# Design review: a nanobody against V-type proton ATPase subunit F

The nanobody covered a mixed surface of eukaryotic V-type proton ATPase subunit F: a helix bearing acidic and aliphatic side chains, a short hydrophobic strand, and the polar loops on either side of that strand. All structures and binding effects described here came from computation, not from experiment.

Target sequence: MSTQSFKDRNLLAVIGDEDTITGMLLAGIGQIGDHGKKNFLVVDTKTQVSTIEASFEEFTERNDIAILLINQHIAEKIRPTVDKYSQAFPALLEIPSKDHPYDPAKDSILKRVQKLFGE

Starting nanobody: QVQLVETGGGLVQPGGSLRLSCTASGFTFMLYYMYWVRQAPGKGLEWLSEISFNGNSKSYADSVKGRFTISRDNAKNTLYLQMNSLQPDDTAVYFCAKEAGGTSPRDGSFDYWGQGTQVTVSS

Backbone model:
């Protein structure tokens, strides 16, 4: 990718539960807001899978987002989409939540790395 | 449960000022855009102002621009509207409203508002 793309990508986006996003905002991690826009989706038990899918597609298609964080338990709700994700940018990271520990066997990026090296 | 409680309304003379407060509970206030809207007697709802979740972006209807100031204190779960240079046609019930959850990007919809506070401007 060109150096201009790196120069223009400086935002963080998050698809996560309330605890995860609140913790990131209180810790001051990254630029997850731009001009008061929120670069996050708060997912709760009533959030439709289609909403999660739409947000994932929006955040991955934007040219100003460098990193997309997603709670692994939420990524499981859209696993086919996450598994097909192959772009270098934004970097996709699956993260644990307070009540949902991380399982490396389910991580799509780790599976791709294992395929590259596991032969 | 989500609750929004507006306070600070009252009777004021033309040219006067009031500061409205909206205390939020039952949700994580700092994650959501908040709005002020009003309803004059016999009229529909009028959008007045919007503030982003962190307070860094603010918007106003032309009818109140320069006279009203929206602000928020996320540590106190409180939204404010400072109203200056009040005129009789500002008489209305004023409501704070919460951005609808579970949307990205923000689509401008509301899911909750309070019972409102009456503002009356007359001599």
């Amino acid at each position: 990718m060109s150096t201009q793309s790196f120069k223009d990508r400086n935002l963080l986006a998050v698809i996560g539960d309330e605890d995860t996003i609140t913790g990131m905002l209180l810790a001051g991690i990254g630029q997850i807001g731009d001009h008061g826009k929120k670069n996050f989706l708060v997912v709760d038990t009533k959030t439709q899978v289609s909403t999660i899918e739409a947000s994932f597609e929006e955040f991955t298609e934007r040219n100003d987002i460098a990193i997309l964080l997603i709670n692994q338990h939420i990524a499981e709700k859209i696993r086919p989409t996450v598994d097909k994700y192959s772009q270098a940018f934004p970097a996709l990271l699956e993260i644990p939540s307070k009540d949902h520990p991380y399982d490396p066997a389910k991580d799509s990026i780790l599976k791709r790395v294992q395929k590259l090296f596991g032969e | 449960q989500v609750q929004l409680v507006e306070t600070g309304g009252g009777l004021v003379q033309p040219g006067g000022s009031l500061r409205l407060s909206c205390t939020a509970s039952g949700f994580t206030f700092m994650l959501y855009y908040m709005y002020w809207v009003r309803q004059a007697p016999g009229k529909g709802l009028e959008w007045l102002s919007e503030i982003s979740f962190n307070g860094n972006s603010k918007s106003y209807a032309d009818s109140v621009k320069g006279r009203f100031t929206i602000s928020r204190d996320n540590a106190k779960n409180t939204l404010y509207l400072q109203m200056n240079s009040l005129q009789p046609d500002d008489t209305a019930v004023y409501f704070c409203a919460k951005e609808a959850g579970g949307t990205s990007p923000r689509d401008g919809s509301f899911d909750y508002w309070g019972q409102g506070t009456q503002v009356t401007v007359s001599s």

Residues are numbered sequentially along each chain, without an antibody numbering scheme. At the start, CDR1 lay against target E18, L25 and L26 on the helix and F40 and V42 on the strand, while all three CDRs met target K38. Each candidate was compared with the parent sequence, meaning the best design up to that point.

## E99D

E99D in CDR3 lowered predicted affinity. Binder E99 had formed a salt bridge with target K38, and the candidate could not be placed reliably on the target. Aspartate keeps the charge but is one methylene shorter, so the bridge probably needed glutamate's reach.

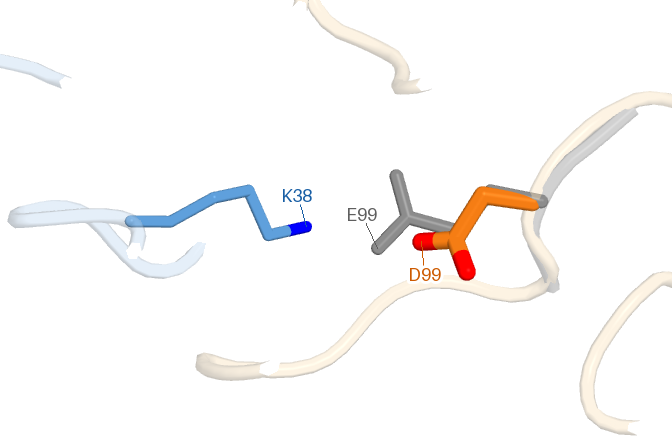
E99D beside target K38, with the old side chain in gray, the new one in orange and the target in blue. These views use one predicted model apiece and draw its polar contacts as dashes; the text goes by what most predictions agree on, which may be fewer bonds.

## M30F, F53E and S104H

Together, M30F, F53E and S104H left predicted affinity about the same and were not kept. Binder F30 covered target L25 and L26 as methionine had. Binder E53 exchanged the ring's contacts with target L25, K38 and F40 for I32, while binder H104 hydrogen-bonded to target S55 and E58, which serine had only grazed. Gains and losses may have cancelled.

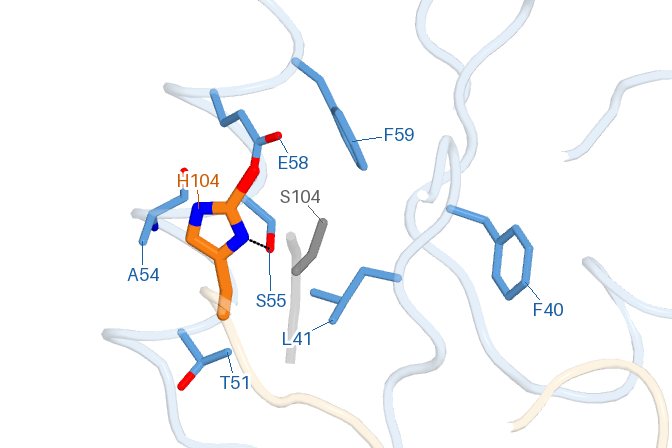
S104H among target F40, L41, T51, A54, S55, E58 and F59.

## G102T

G102T made little difference to predicted affinity, and the parent sequence stayed. This CDR3 glycine had only brushed target L41, V42, T47 and T51, and threonine found no lasting partner.

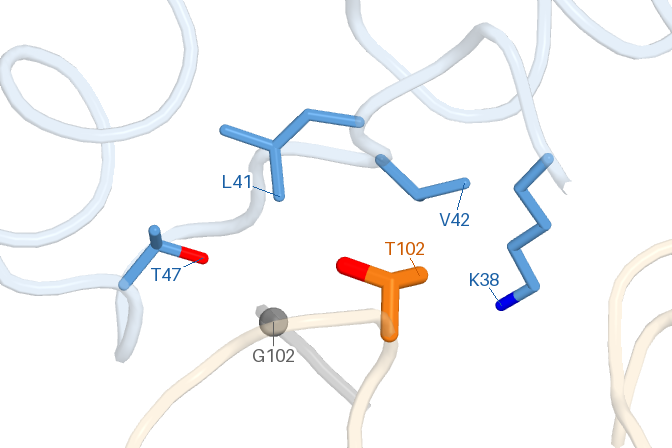
G102T near target K38, L41, V42 and T47.

## Y32S, F53Y and A100L

With Y32S, F53Y and A100L, predicted affinity was lower, and no dependable binding mode emerged. Binder F53 had rested on target L25, K38 and F40, whereas binder Y32 and A100 had made little or no contact. An added hydroxyl may have suited that largely nonpolar patch poorly, but the mutations were not separated.

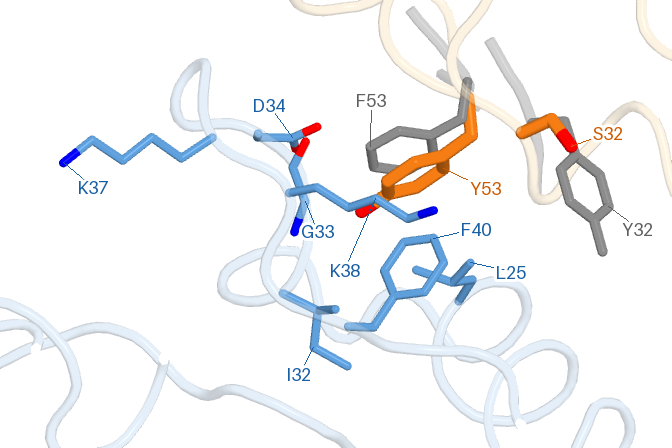
F53Y and Y32S with target L25, I32, G33, D34, K37, K38 and F40.

## P105Y

P105Y left predicted affinity essentially level and was not adopted. Proline had no stable contact, while tyrosine reached from CDR3 to target K37 and E58 and hydrogen-bonded to the latter. The contacts did not explain why this brought no benefit.

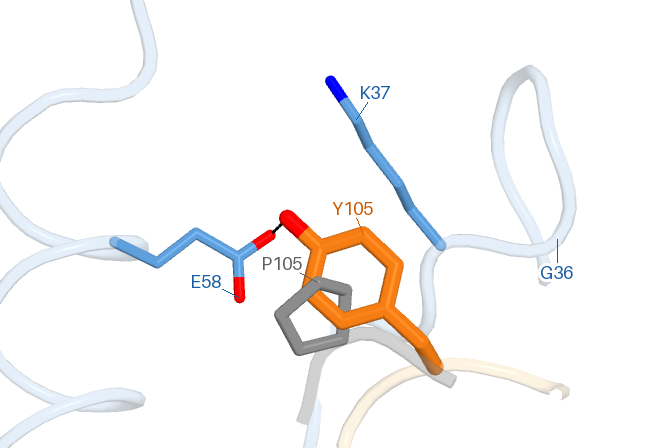
P105Y beside target G36, K37 and E58.

## T28R, F53E and S104K

Combining T28R, F53E and S104K gave lower predicted affinity and an uncertain placement. The candidate gave up binder T28, which had hydrogen-bonded to target E18, and the ring against target F40. F53E had been tolerated in another combination, so it could not simply be blamed here.

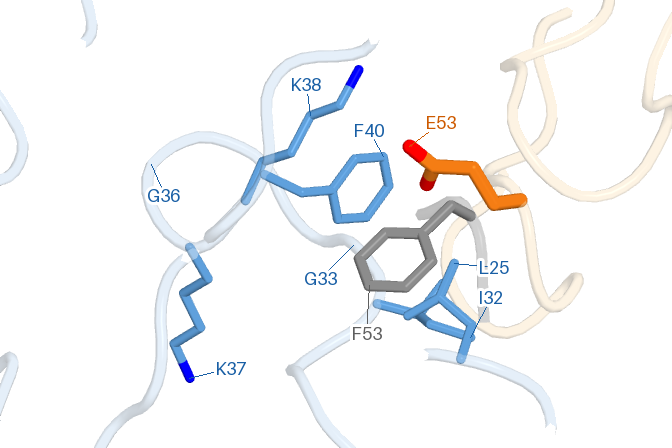
F53E with target L25, I32, G33, G36, K37, K38 and F40.

## T28H, S57A and T103G

The candidate carrying T28H, S57A and T103G had much higher predicted affinity and became the parent sequence. Binder T28 had touched only target E18. Histidine spread across target E18, D19 and T22 and hydrogen-bonded to T22, while binder Y32 gained a hydrogen bond to target E18.

Binder positions 57 and 103 stayed at the fringe. A polar ring fitting the helix was therefore the most visible explanation, although added CDR3 flexibility from glycine could also have contributed.

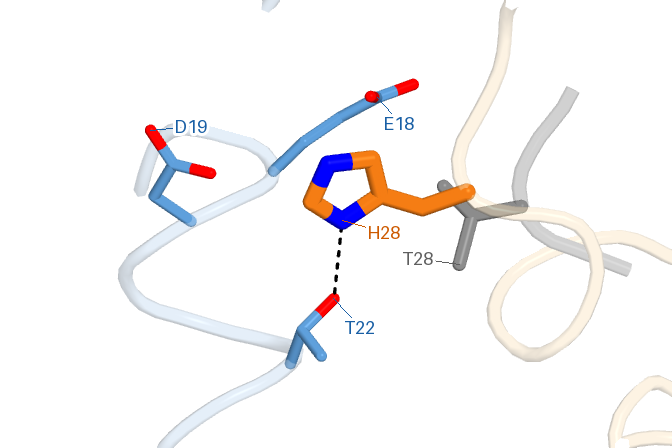
T28H against target E18, D19 and T22.

## G102S

After G102S, predicted affinity was about the same, so glycine stayed. In the new parent sequence, the backbone of binder G102 hydrogen-bonded to target D44. Serine bonded instead to target T47 and the backbone of V42, apparently an even trade.

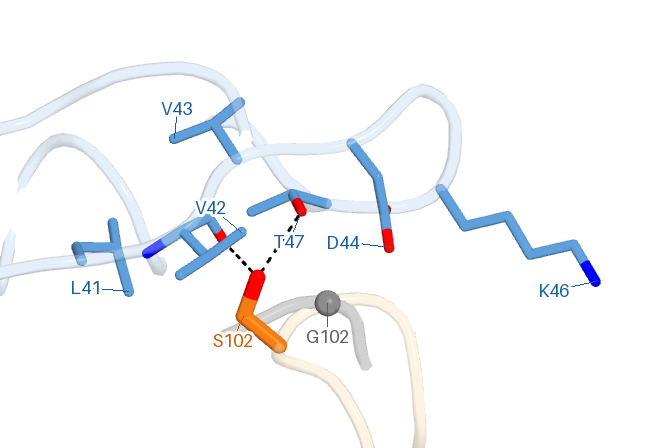
G102S with target L41, V42, V43, D44, K46 and T47.

## Y32I and A57Y

Y32I with A57Y sent predicted affinity far lower, leaving no trustworthy model of the complex. Isoleucine could not supply the hydrogen bond from binder Y32 to target E18. A tyrosine at binder position 57 may also have crowded target H35 and G36, which alanine had just skimmed.

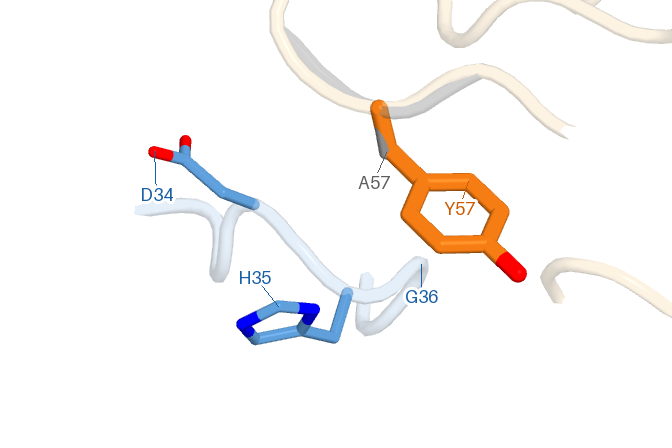
A57Y near target D34, H35 and G36, with the candidate laid onto the pose of the parent sequence.

## F53L

F53L alone made predicted affinity much lower. Leucine still touched target K38 and F40, binder Y33 lost its hydrogen bond to the backbone of target G36, and binder H28 gained a backbone bond to target E18. These modest shifts hardly accounted for the drop. A flat ring may have fitted the lysine chain and neighbouring phenylalanine more closely than branched leucine could.

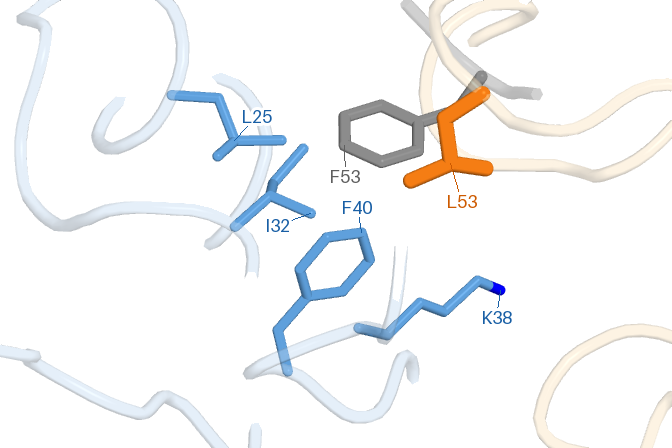
F53L among target L25, I32, K38 and F40.

## H28T, Y32D and Y112R

For H28T, Y32D and Y112R together, predicted affinity was far lower. Binder T28 held target E18 but no longer covered D19 or T22. Binder D32 formed a salt bridge with target K38 in place of tyrosine's bond to E18, and binder R112 had no steady partner. Binder L31 also lost target V42. The new bridge seemingly could not offset reduced contact with the helix and strand.

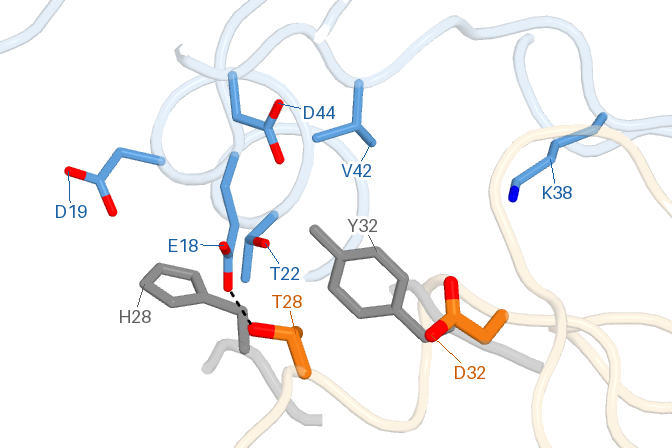
H28T and Y32D with target E18, D19, T22, K38, V42 and D44.

## L31I and G103L

L31I and G103L produced no clear change in predicted affinity and were dropped. Binder I31 added target T22 and L25 to its contacts but lost a backbone hydrogen bond to K38, and binder L103 reached target S55, E58 and F59. Binder D111 came close to target D44, so charge repulsion may have helped cancel the extra packing.

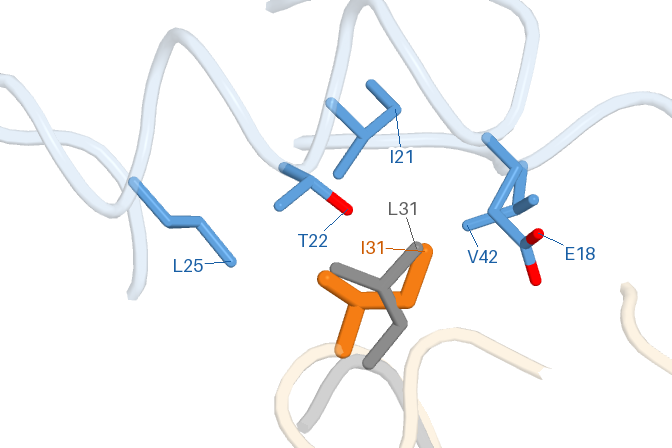
L31I against target E18, I21, T22, L25 and V42.

## N56Y

N56Y in CDR2 gave higher predicted affinity and was carried forward. Asparagine had made no consistent contact, whereas tyrosine lay against target H35. The larger ring probably spanned a gap to this loop and extended the interface.

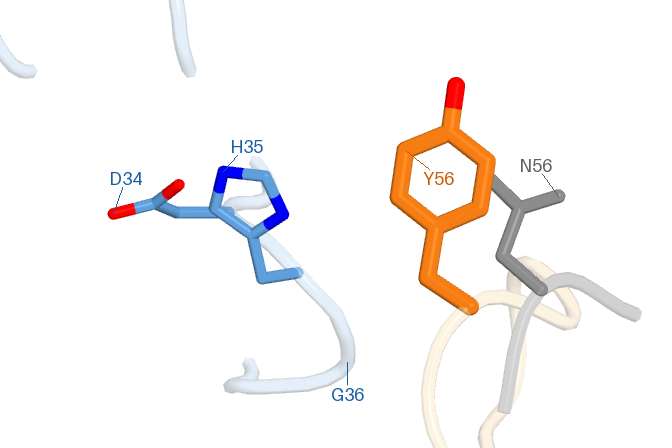
N56Y beside target D34, H35 and G36.

## H28T and G102F

Pairing H28T with G102F left predicted affinity much lower and the binding mode unresolved. Binder H28 had hydrogen-bonded to target D19 and T22, and the backbone of binder G102 to target D44 and T47. Returning to threonine again accompanied a large loss, although a bulky phenylalanine beside the polar loop could also have been responsible.

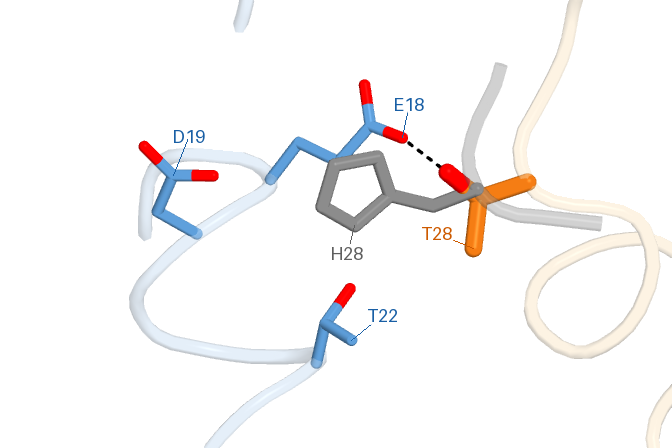
H28T with target E18, D19 and T22.

## Y33N and G102S

With Y33N and G102S, predicted affinity was higher, and both mutations were kept. Binder Y33 had bonded to the backbone of target G36 and leaned on K38, which asparagine only grazed. Binder S102 bonded to target T47 and the V42 backbone, replacing glycine's bonds to D44 and T47, and binder F53 gained contact with target G33.

G102S alone had been neutral in an earlier parent sequence, which pointed to Y33N or the combination. The smaller side chain perhaps gave binder F53 room to settle.

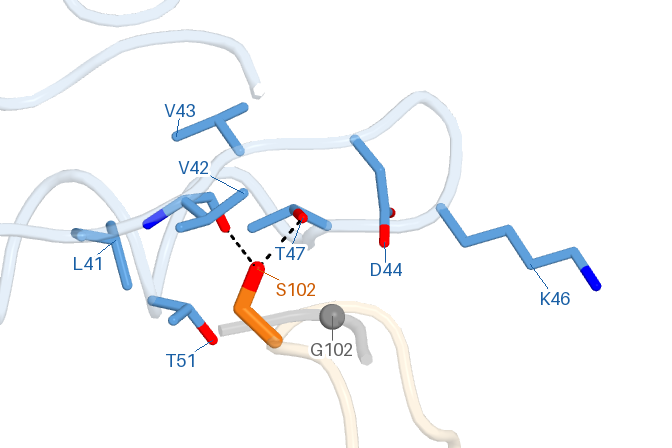
G102S among target L41, V42, V43, D44, K46, T47 and T51.

## T28H, Y33N, N56Y, S57A, G102S and T103G combined

The best design carried these six mutations. Its predicted affinity was much higher than that of the starting nanobody, and its interface was modelled with confidence.

Final nanobody: QVQLVETGGGLVQPGGSLRLSCTASGFHFMLYNMYWVRQAPGKGLEWLSEISFNGYAKSYADSVKGRFTISRDNAKNTLYLQMNSLQPDDTAVYFCAKEAGSGSPRDGSFDYWGQGTQVTVSS

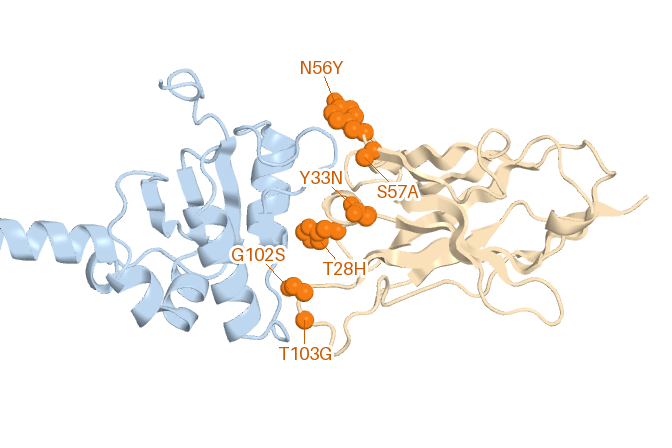
The whole final complex, with the target in pale blue, the binder in pale orange and side chains that differ from the start as orange spheres.

Along the target's helix, the predictions favored polar rings at the acidic end: binder H28 over target E18, D19 and T22, and binder Y32 bonded to target E18, though neither position was mutated alone. Hydrophobic side chains suited binder position 30, against target L25 and L26, and position 31, against target I21 and V42, with some latitude in shape.

Around target K38, they favored a full-length glutamate at binder position 99 and a phenylalanine at 53 that also met target F40. A tyrosine at binder position 56 usefully covered target H35. Binder N33 was favored in company with S102, and either glycine or serine at 102 could hydrogen-bond near target T47.

The predictions argued most directly against shortening binder E99 or replacing F53 with leucine. Combinations that removed binder H28 or Y32 also fared poorly, and larger side chains reaching from binder positions 103 to 105 toward target E58 added contacts without raising predicted affinity.